The target is a xylose isomerase-like TIM barrel domain-containing protein from Oscillospiraceae, and the sequence used here may represent a single domain of it. The binding site combines exposed strands with neighbouring helices and loops.

Target sequence: MDFGHLYARSLGELEGTAACASMLDRIREVLGEVRAGVFHSHFSKIQFTPNGGEKMHLTFAQDDFGPDPAPLMAEVARRGWSPTFICESAGTQAEDALTMKRLYQAACG

The starting design is a 63-residue minibinder: QYRVFRDGDYVVIYDVDRDRVLYRIPDPEYLEEGRIWAAFRPNDPDNLVVEYDNSSGELRIYR

Predicted structure:
């Protein structure tokens, strides 16, 4: 699952709590409960073109485009899932992965 | 101490001191030069972020 690509393909509509819950429910439907809890996923902010193509990976410091990581981390935490997240933010991969980890921990709160 | 190697279509990050695989990442684009990855698992008891630079082979660990 690549949340940045889904966001770009939807012209920025597939983000936020409801969209994240729907995408995670789809993963559960396809993989079953055990595998859904440990799925591999890619996440980055994406600048997209008018036809929904990917233009470039952005960093979390850039706010012109999404997706916002916080709703996804909250939904993963609510489900108790432990997927592997791979962050591809250009130039800040580790910083942004640390941000996602901290958002998850805060949501467990 | 960590080692990084390819196993088929996966990049494997191995923890030498604990004698276990830390990550096994499906990365069909790992051959692209200059590609850097950072990965974590939310409930990992080690609570680590790993960053791998495919062009240099450098691995970094963050908490």
């Amino acid at each position: 699952m690549d949340f940045g690509h889904l966001y770009a393909r939807s012209l920025g509509e597939l983000e936020g709590t409801a969209a994240c819950a729907s995408m995670l429910d789809r993963i559960r439907e396809v993989l079953g409960e055990v595998r859904a809890g440990v799925f591999h996923s890619h996440f980055s902010k994406i600048q997209f073109t008018p036809n929904g193509g990917e233009k470039m990976h952005l960093t979390f410091a850039q706010d012109d485009f999404g997706p916002d990581p916080a709703p996804l981390m909250a939904e993963v935490a609510r489900r108790g899932w432990s997927p592997t997240f791979i962050c591809e933010s250009a130039g800040t991969q580790a910083e942004d992965a640390l941000t996602m980890k901290r958002l998850y921990q805060a949501a467990c709160g | 101490q960590y080692r990084v190697f390819r196993d088929g279509d996966y990049v494997v990050i191995y923890d030498v001191d604990r004698d276990r695989v830390l990550y096994r990442i499906p990365d069909p684009e790992y051959l692209e030069e200059g590609r850097i990855w950072a990965a974590f698992r939310p409930n990992d008891p080690d609570n680590l972020v790993v960053e791998y630079d495919n062009s240099s082979g450098e691995l970094r660990i963050y908490r």

In the starting complex, the binder's fourth strand pairs with the target strand running from T84 to C87, through backbone hydrogen bonds from binder A38 to target C87 and from binder F40 to target F85. Other binder side chains meet the target helix that carries Q93, A94, L98 and K101. Every structure and effect described here comes from computational prediction, and none has been confirmed by experiment. Each variant is compared with the parent sequence, the best design up to that point, and all changes are made in the binder.

P26→M is predicted to make no difference to complex formation. The loop proline rests against target H40, whereas methionine only grazes it, and binder V49 picks up a contact with target K101. The proline's contact therefore seems dispensable, and the parent sequence is unchanged.

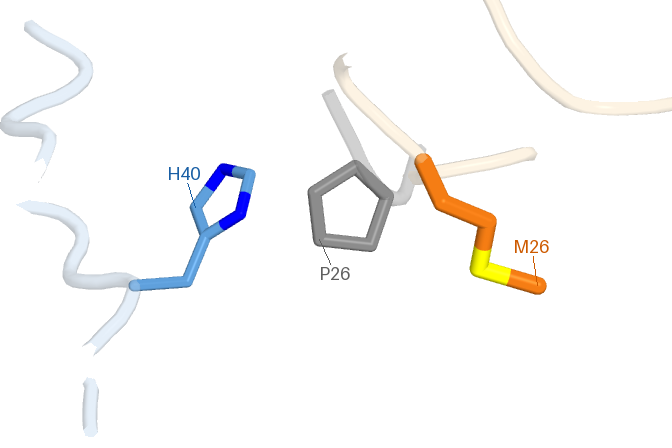
P26→M beside target H40, with the old side chain in gray, the new one in orange and target residues in blue. Dashes in these pictures mark polar contacts in a single prediction; the description keeps to bonds found in a majority of the models.

A38→D + Y62→W probably leaves the binder holding the target less tightly. A38 lies in the paired strand, against target Q93 and A94, while Y62, on the sixth strand, covers target A94 and L98. The variant cannot be placed reliably on the target and is discarded. A carboxylate could be costly to bury beside the strand pairing, but the bulkier tryptophan may also contribute.

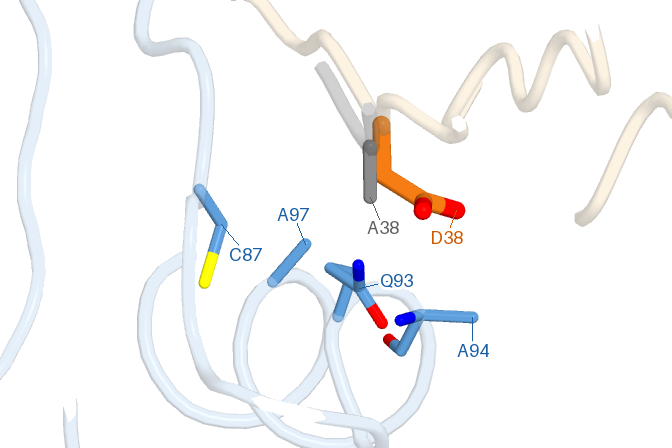
A38→D with target C87, Q93, A94 and A97.

In this model, P26→D + E51→Q appears to leave the binder no better or worse at binding. Aspartate, like methionine, keeps only a marginal contact with target H40. On the fifth strand, glutamine retains the glutamate's contact with target A94 and adds a hydrogen bond to its backbone. That bond brings no evident benefit in this pairing, and neither change is kept.

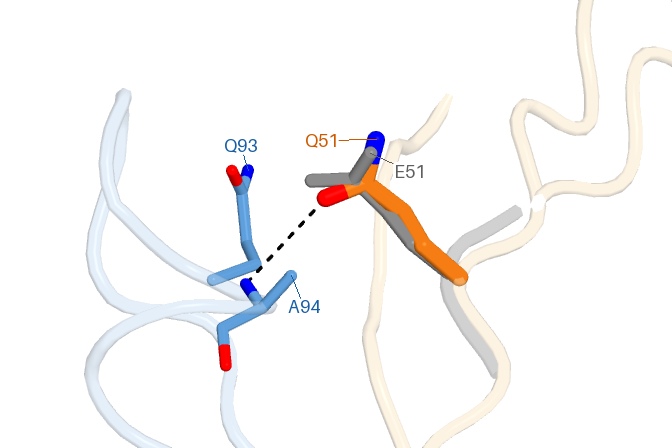
E51→Q with target Q93 and A94.

When evaluated, P42→N + N47→K greatly hurts predicted binding. In the parent sequence, P42 nestles among target S82, P83, F85 and Y104, and N47 hydrogen-bonds to target K101 and Q105. The variant has no dependable binding geometry and is dropped. Losing the rigid, nonpolar proline could unsettle the loop, and a lysine could be repelled by target K101, although these effects cannot be separated.

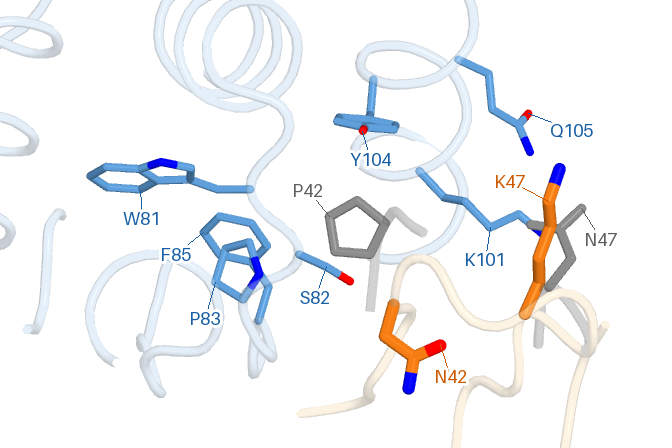
P42→N + N47→K laid onto the parent's pose, with target residues including P83, F85, K101 and Y104.

For R63→D, the computed consequence for binding is negligible. The terminal arginine only brushes target L98, K101 and R102, and aspartate stays similarly peripheral to the first two. Charge reversal near basic residues might look attractive, but this chain end is probably too loosely engaged to profit from it. Arginine stays.

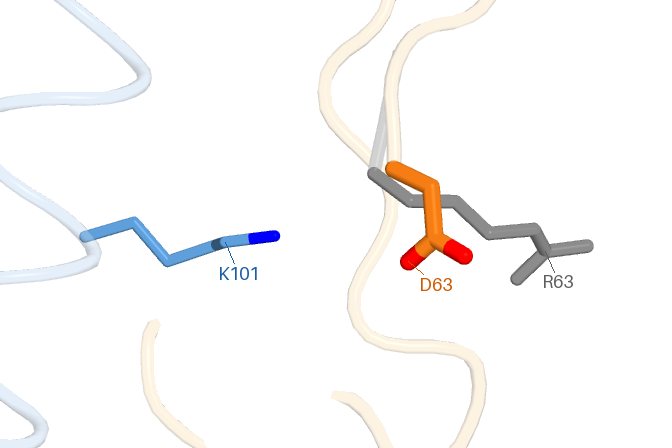
R63→D near target K101.

I25→L probably makes the binder grip the target more tightly. Both side chains extend from the third strand to target I86, so the contact partner does not explain the gain. Leucine branches farther from the backbone and may fit this hydrophobic neighbour more comfortably. The variant becomes the parent sequence.

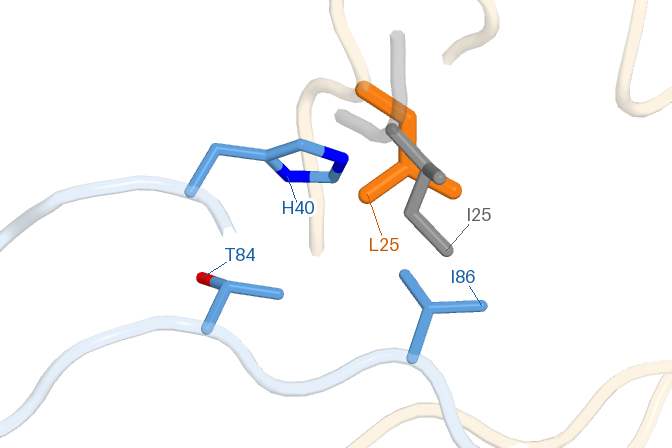
I25→L with target H40, T84 and I86.

In the model, A38→N + R41→W appears to leave the binder far worse at binding. A38 supports the pairing with target C87, and R41, just past that strand, lies against target T84. No trustworthy complex emerges, and the pair is rejected. Enlarging residue 38 again accompanies a loss, now without a charge there, which suggests crowding, though the tryptophan could share the blame.

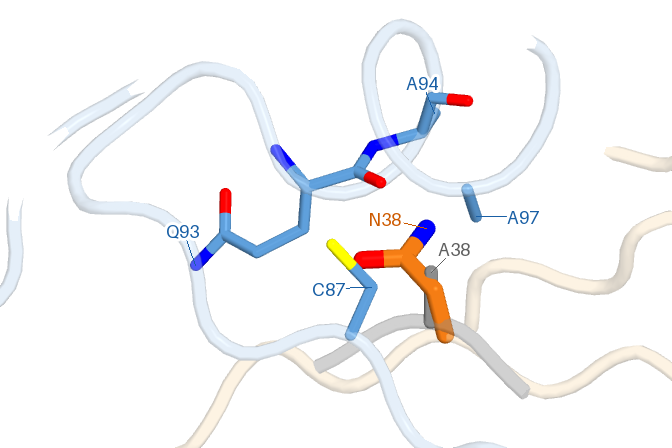
A38→N with target C87, Q93, A94 and A97.

Evaluation of L25→I + Y30→D indicates that the pair hurts predicted binding. In the current parent sequence, the loop residue Y30 hydrogen-bonds to target H40 and H42 and lies against both histidines and I86. Aspartate makes no lasting contact, and a new backbone hydrogen bond from binder R24 to target H40 does not compensate. Because the variant also undoes the favourable leucine, the loss cannot be assigned to Y30 alone. Both parent residues are retained.

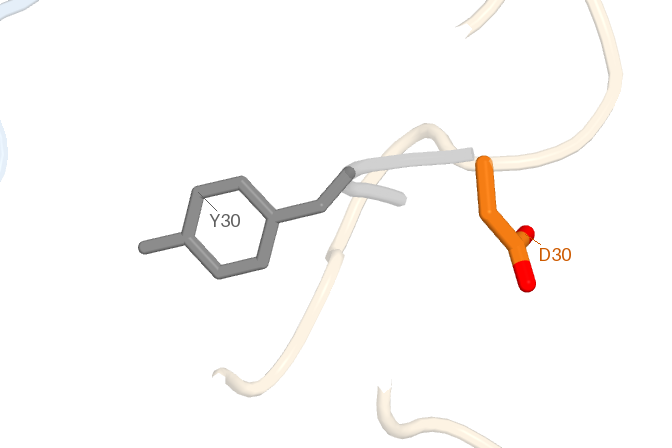
Y30→D with the old binder laid onto the new pose, where no target residue is close enough to be drawn.

The predicted consequence of Y30→H + R41→Y is a loss of binding. Histidine, though aromatic and able to hydrogen-bond, fails to hold any of the tyrosine's partners. Y41 only skims target S82, P83 and T84, and contacts from binder Y23 to target T84 and binder N43 to target Y104 disappear. With L25 intact this time, the result adds support for tyrosine's reach at position 30, without isolating it. The variant is set aside.

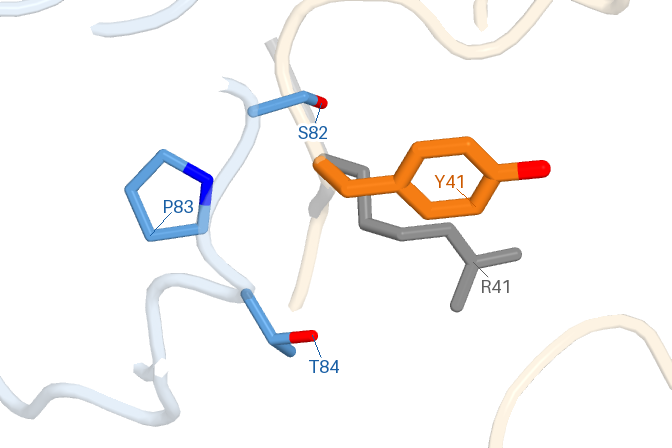
R41→Y with target S82, P83 and T84.

N43→L + N47→W probably leaves the binder attached just as tightly. These loop positions keep their backbone hydrogen bonds, to target S82 and K101 respectively, while giving up those made by their side chains. Leucine still touches target S82 and Y104, and tryptophan spreads across target K101, Y104 and Q105. Added surface contact may offset the lost polar bonds, and the parent sequence stands.

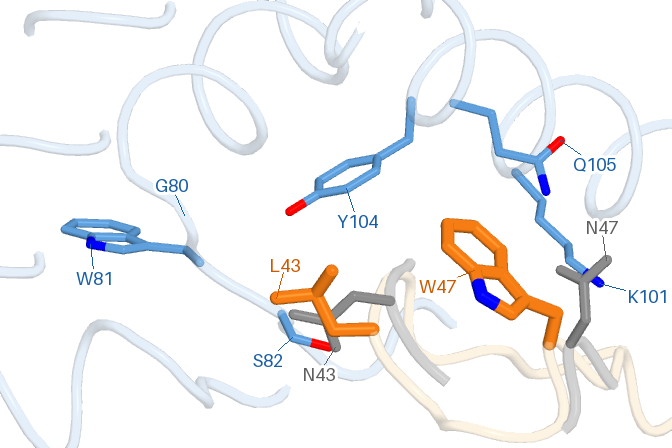
N43→L + N47→W with target residues including S82, K101, Y104 and Q105.

As modelled, P26→N + F40→V appears neither to strengthen nor to weaken binding. Asparagine adds a hydrogen bond to target H40. Valine preserves the backbone pairing with target F85 and the contacts with A97 and K101, but no longer reaches M100, while binder P42 trades target S82 and P83 for M73. A smaller strand-forming residue thus seems tolerable at binder position 40, at least alongside N26. Neither change is adopted.

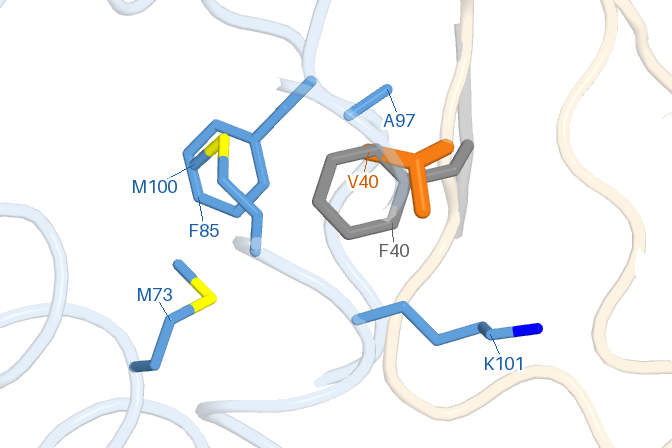
F40→V with target M73, F85, A97, M100 and K101.

On evaluation, Y23→V + A39→E hurts predicted binding. Valine loses the tyrosine's contact with target T84 from the third strand. In the paired strand, glutamate reaches target T84 and I86, where alanine hardly engaged the target. The lost aromatic cover, a charge placed against hydrophobic I86, or both could account for the result, and the variant is not kept.

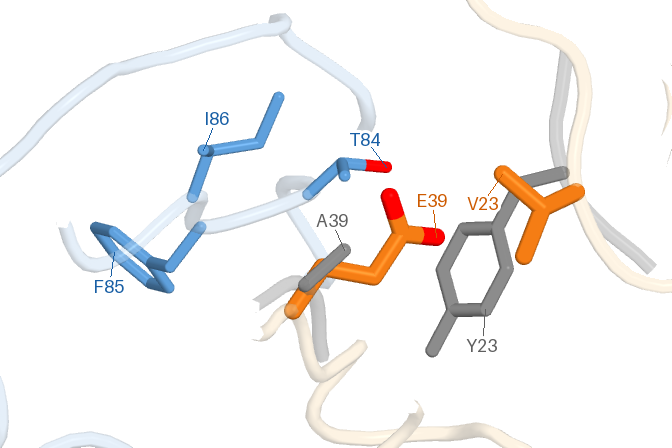
Y23→V + A39→E with target T84, F85 and I86.

For L48→Y, the prediction is no difference in binding. Both side chains sit in a loop at the fringe of the site and make only glancing contact with target K101. Binder P42 and N43 loosen their hold on target S82 without apparent cost. Leucine remains in the parent sequence.

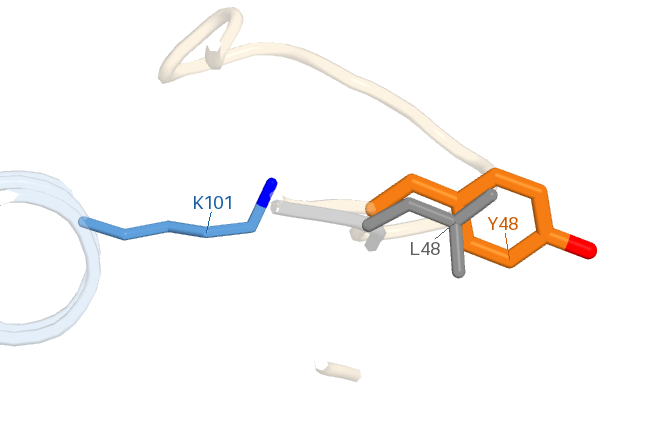
L48→Y near target K101.

N47→Q + E51→Y probably leaves the binder less tightly bound. Glutamine keeps the backbone hydrogen bond to target K101 and the bond to Q105, but loses the asparagine's side-chain interactions with K101. Tyrosine touches target A94 as glutamate did. Elsewhere, binder R41 gains target S82 and binder I36 loses its backbone bond to target Q93. These shifts do not single out a cause, and both changes are discarded.

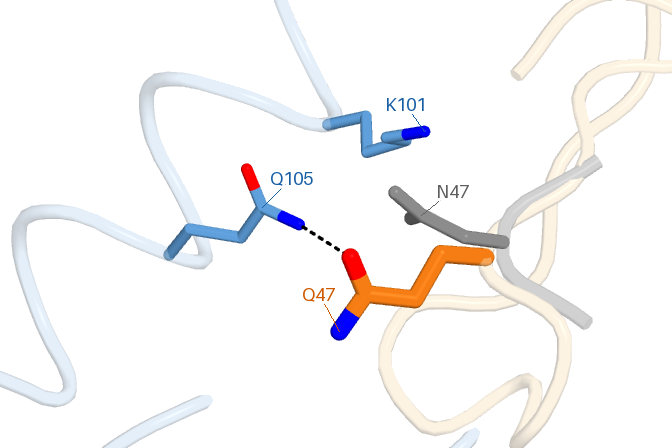
N47→Q with target K101 and Q105.

In this model, E51→F + R63→Q appears to make the binder better at binding. Phenylalanine covers target Q93 as well as A94, and the terminal residue now forms a backbone hydrogen bond to target K101. The interface also adjusts: binder F40 exchanges target F85 and A97 for Y104 as side-chain partners, R41 and P42 reach target S82 and V76, and I36 loses its bond to target Q93. A nonpolar ring may suit this helix surface better than a carboxylate, but neither change can be credited alone. Both enter the parent sequence.

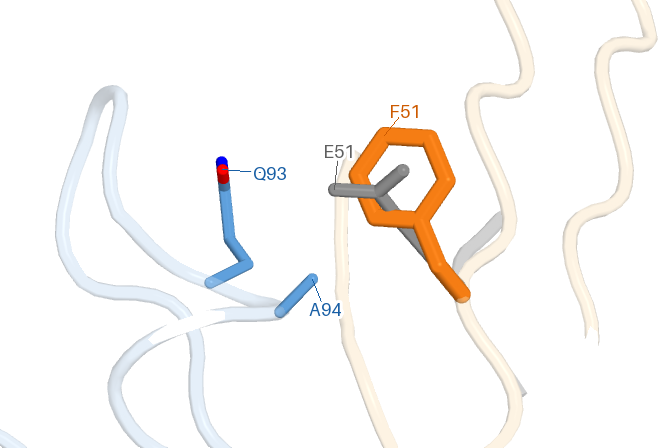
E51→F with target Q93 and A94.

Evaluated alone, L25→F hurts predicted binding. The ring keeps the contact with target I86 and extends to target H40, but binder Y30 loses its hydrogen bond and contact with that histidine, and binder W37 loses target E88. Phenylalanine seems to compete with Y30 for space, so that extra bulk displaces a useful interaction. Leucine is kept.

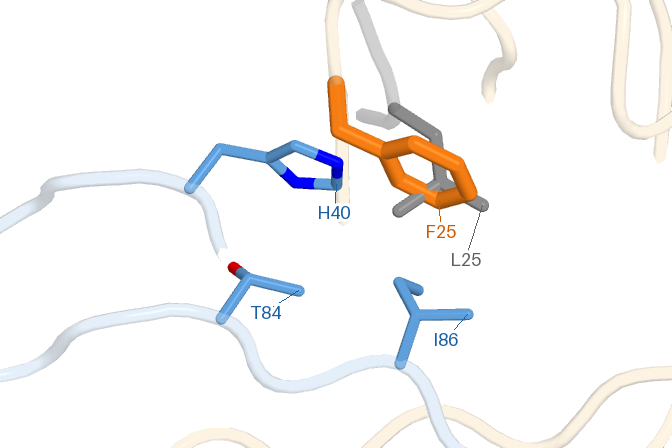
L25→F with target H40, T84 and I86.

The computed consequence of F40→Y + L48→Y is a gain in binding. Y40 retains the backbone pairing with target F85 and the contacts with M100, K101 and Y104, while Y48 only just reaches K101. Binder P42 loses target V76, and N43 loses a backbone bond to target Y104, so the contacts offer no clear explanation. The earlier neutrality of L48→Y points tentatively to Y40, although that comparison used a different parent sequence. Both tyrosines are carried forward.

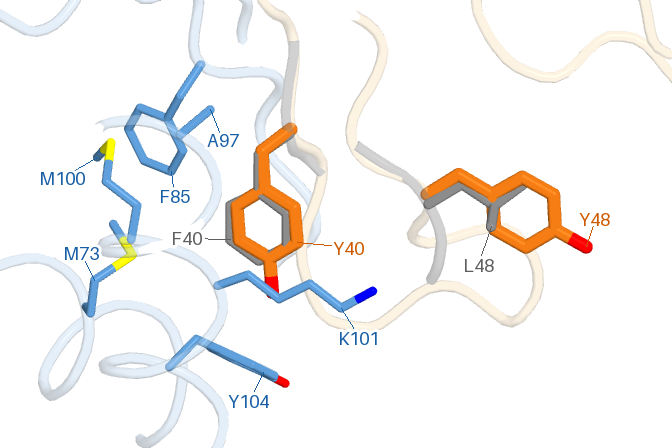
F40→Y + L48→Y with target residues including F85, M100, K101 and Y104.

A38→L probably leaves the binder far less tightly bound. Alanine pairs with target C87 and fits against Q93, whereas with leucine the complex can no longer be modelled with confidence. This change isolates position 38. Since acidic, neutral polar and now hydrophobic replacements all accompany losses, size is the likeliest common cause: a larger side chain may prevent the strands from closing together. Alanine is retained.

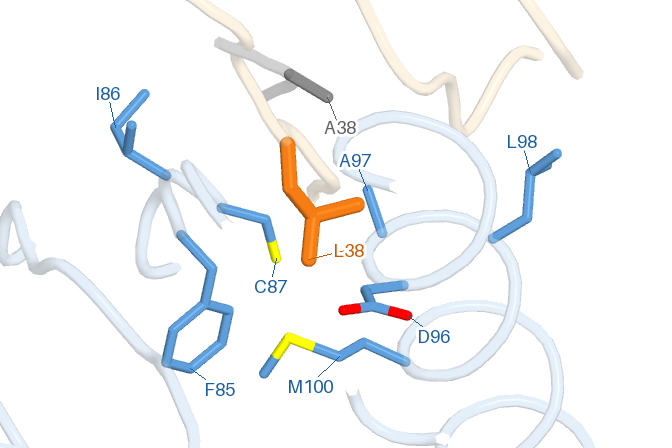
A38→L laid onto the parent's pose, with target residues including F85, C87, A97 and M100.

In the model, R60→H appears to leave binding no better or worse. The arginine on the sixth strand has only a faint contact with target A94, and histidine has no persistent one. The position seems to contribute little, and the change is not adopted.

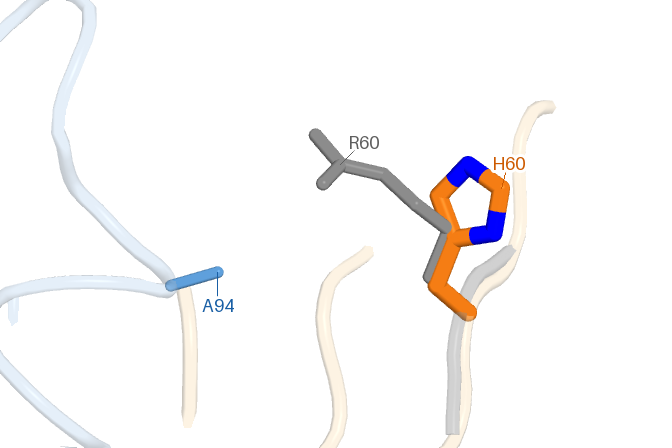
R60→H near target A94.

The best design overall carries I25→L + F40→Y + L48→Y + E51→F + R63→Q. It is predicted to bind far better than the starting design, with a confidently modelled interface.

Final sequence: QYRVFRDGDYVVIYDVDRDRVLYRLPDPEYLEEGRIWAAYRPNDPDNYVVFYDNSSGELRIYQ

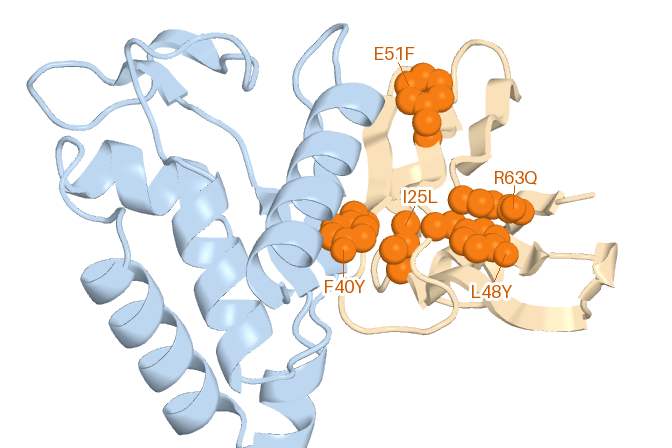
The whole final complex, with the target in pale blue, the binder in pale orange and the side chains that differ from the start as orange spheres.

The predictions favor a binder that pairs a strand with target F85 and C87 through positions 40 and 38, with a side chain as small as alanine at 38. Position 40 is more accommodating, and in the best design a tyrosine there lies against target M100, K101 and Y104. Beside the pairing, leucine at 25 suits target I86 better than isoleucine or phenylalanine. The preferred designs also keep Y30 on target H40 and H42, Y23 and R41 on T84, and P42 among P83, F85 and Y104, although these binder residues were only replaced alongside other changes.

Along the target helix, the favored design presents hydrophobic and aromatic side chains, V49, F51 and Y62, to the surface formed by Q93, A94, A97 and L98. Binder R35 forms a salt bridge with target E88, though its contribution is untested. Positions 26, 43, 48, 60 and 63 appear more tolerant. The models argue most strongly against enlarging residue 38, and they also discourage crowding Y30, removing the tyrosines that cover the target's strands, or giving up the proline at 42.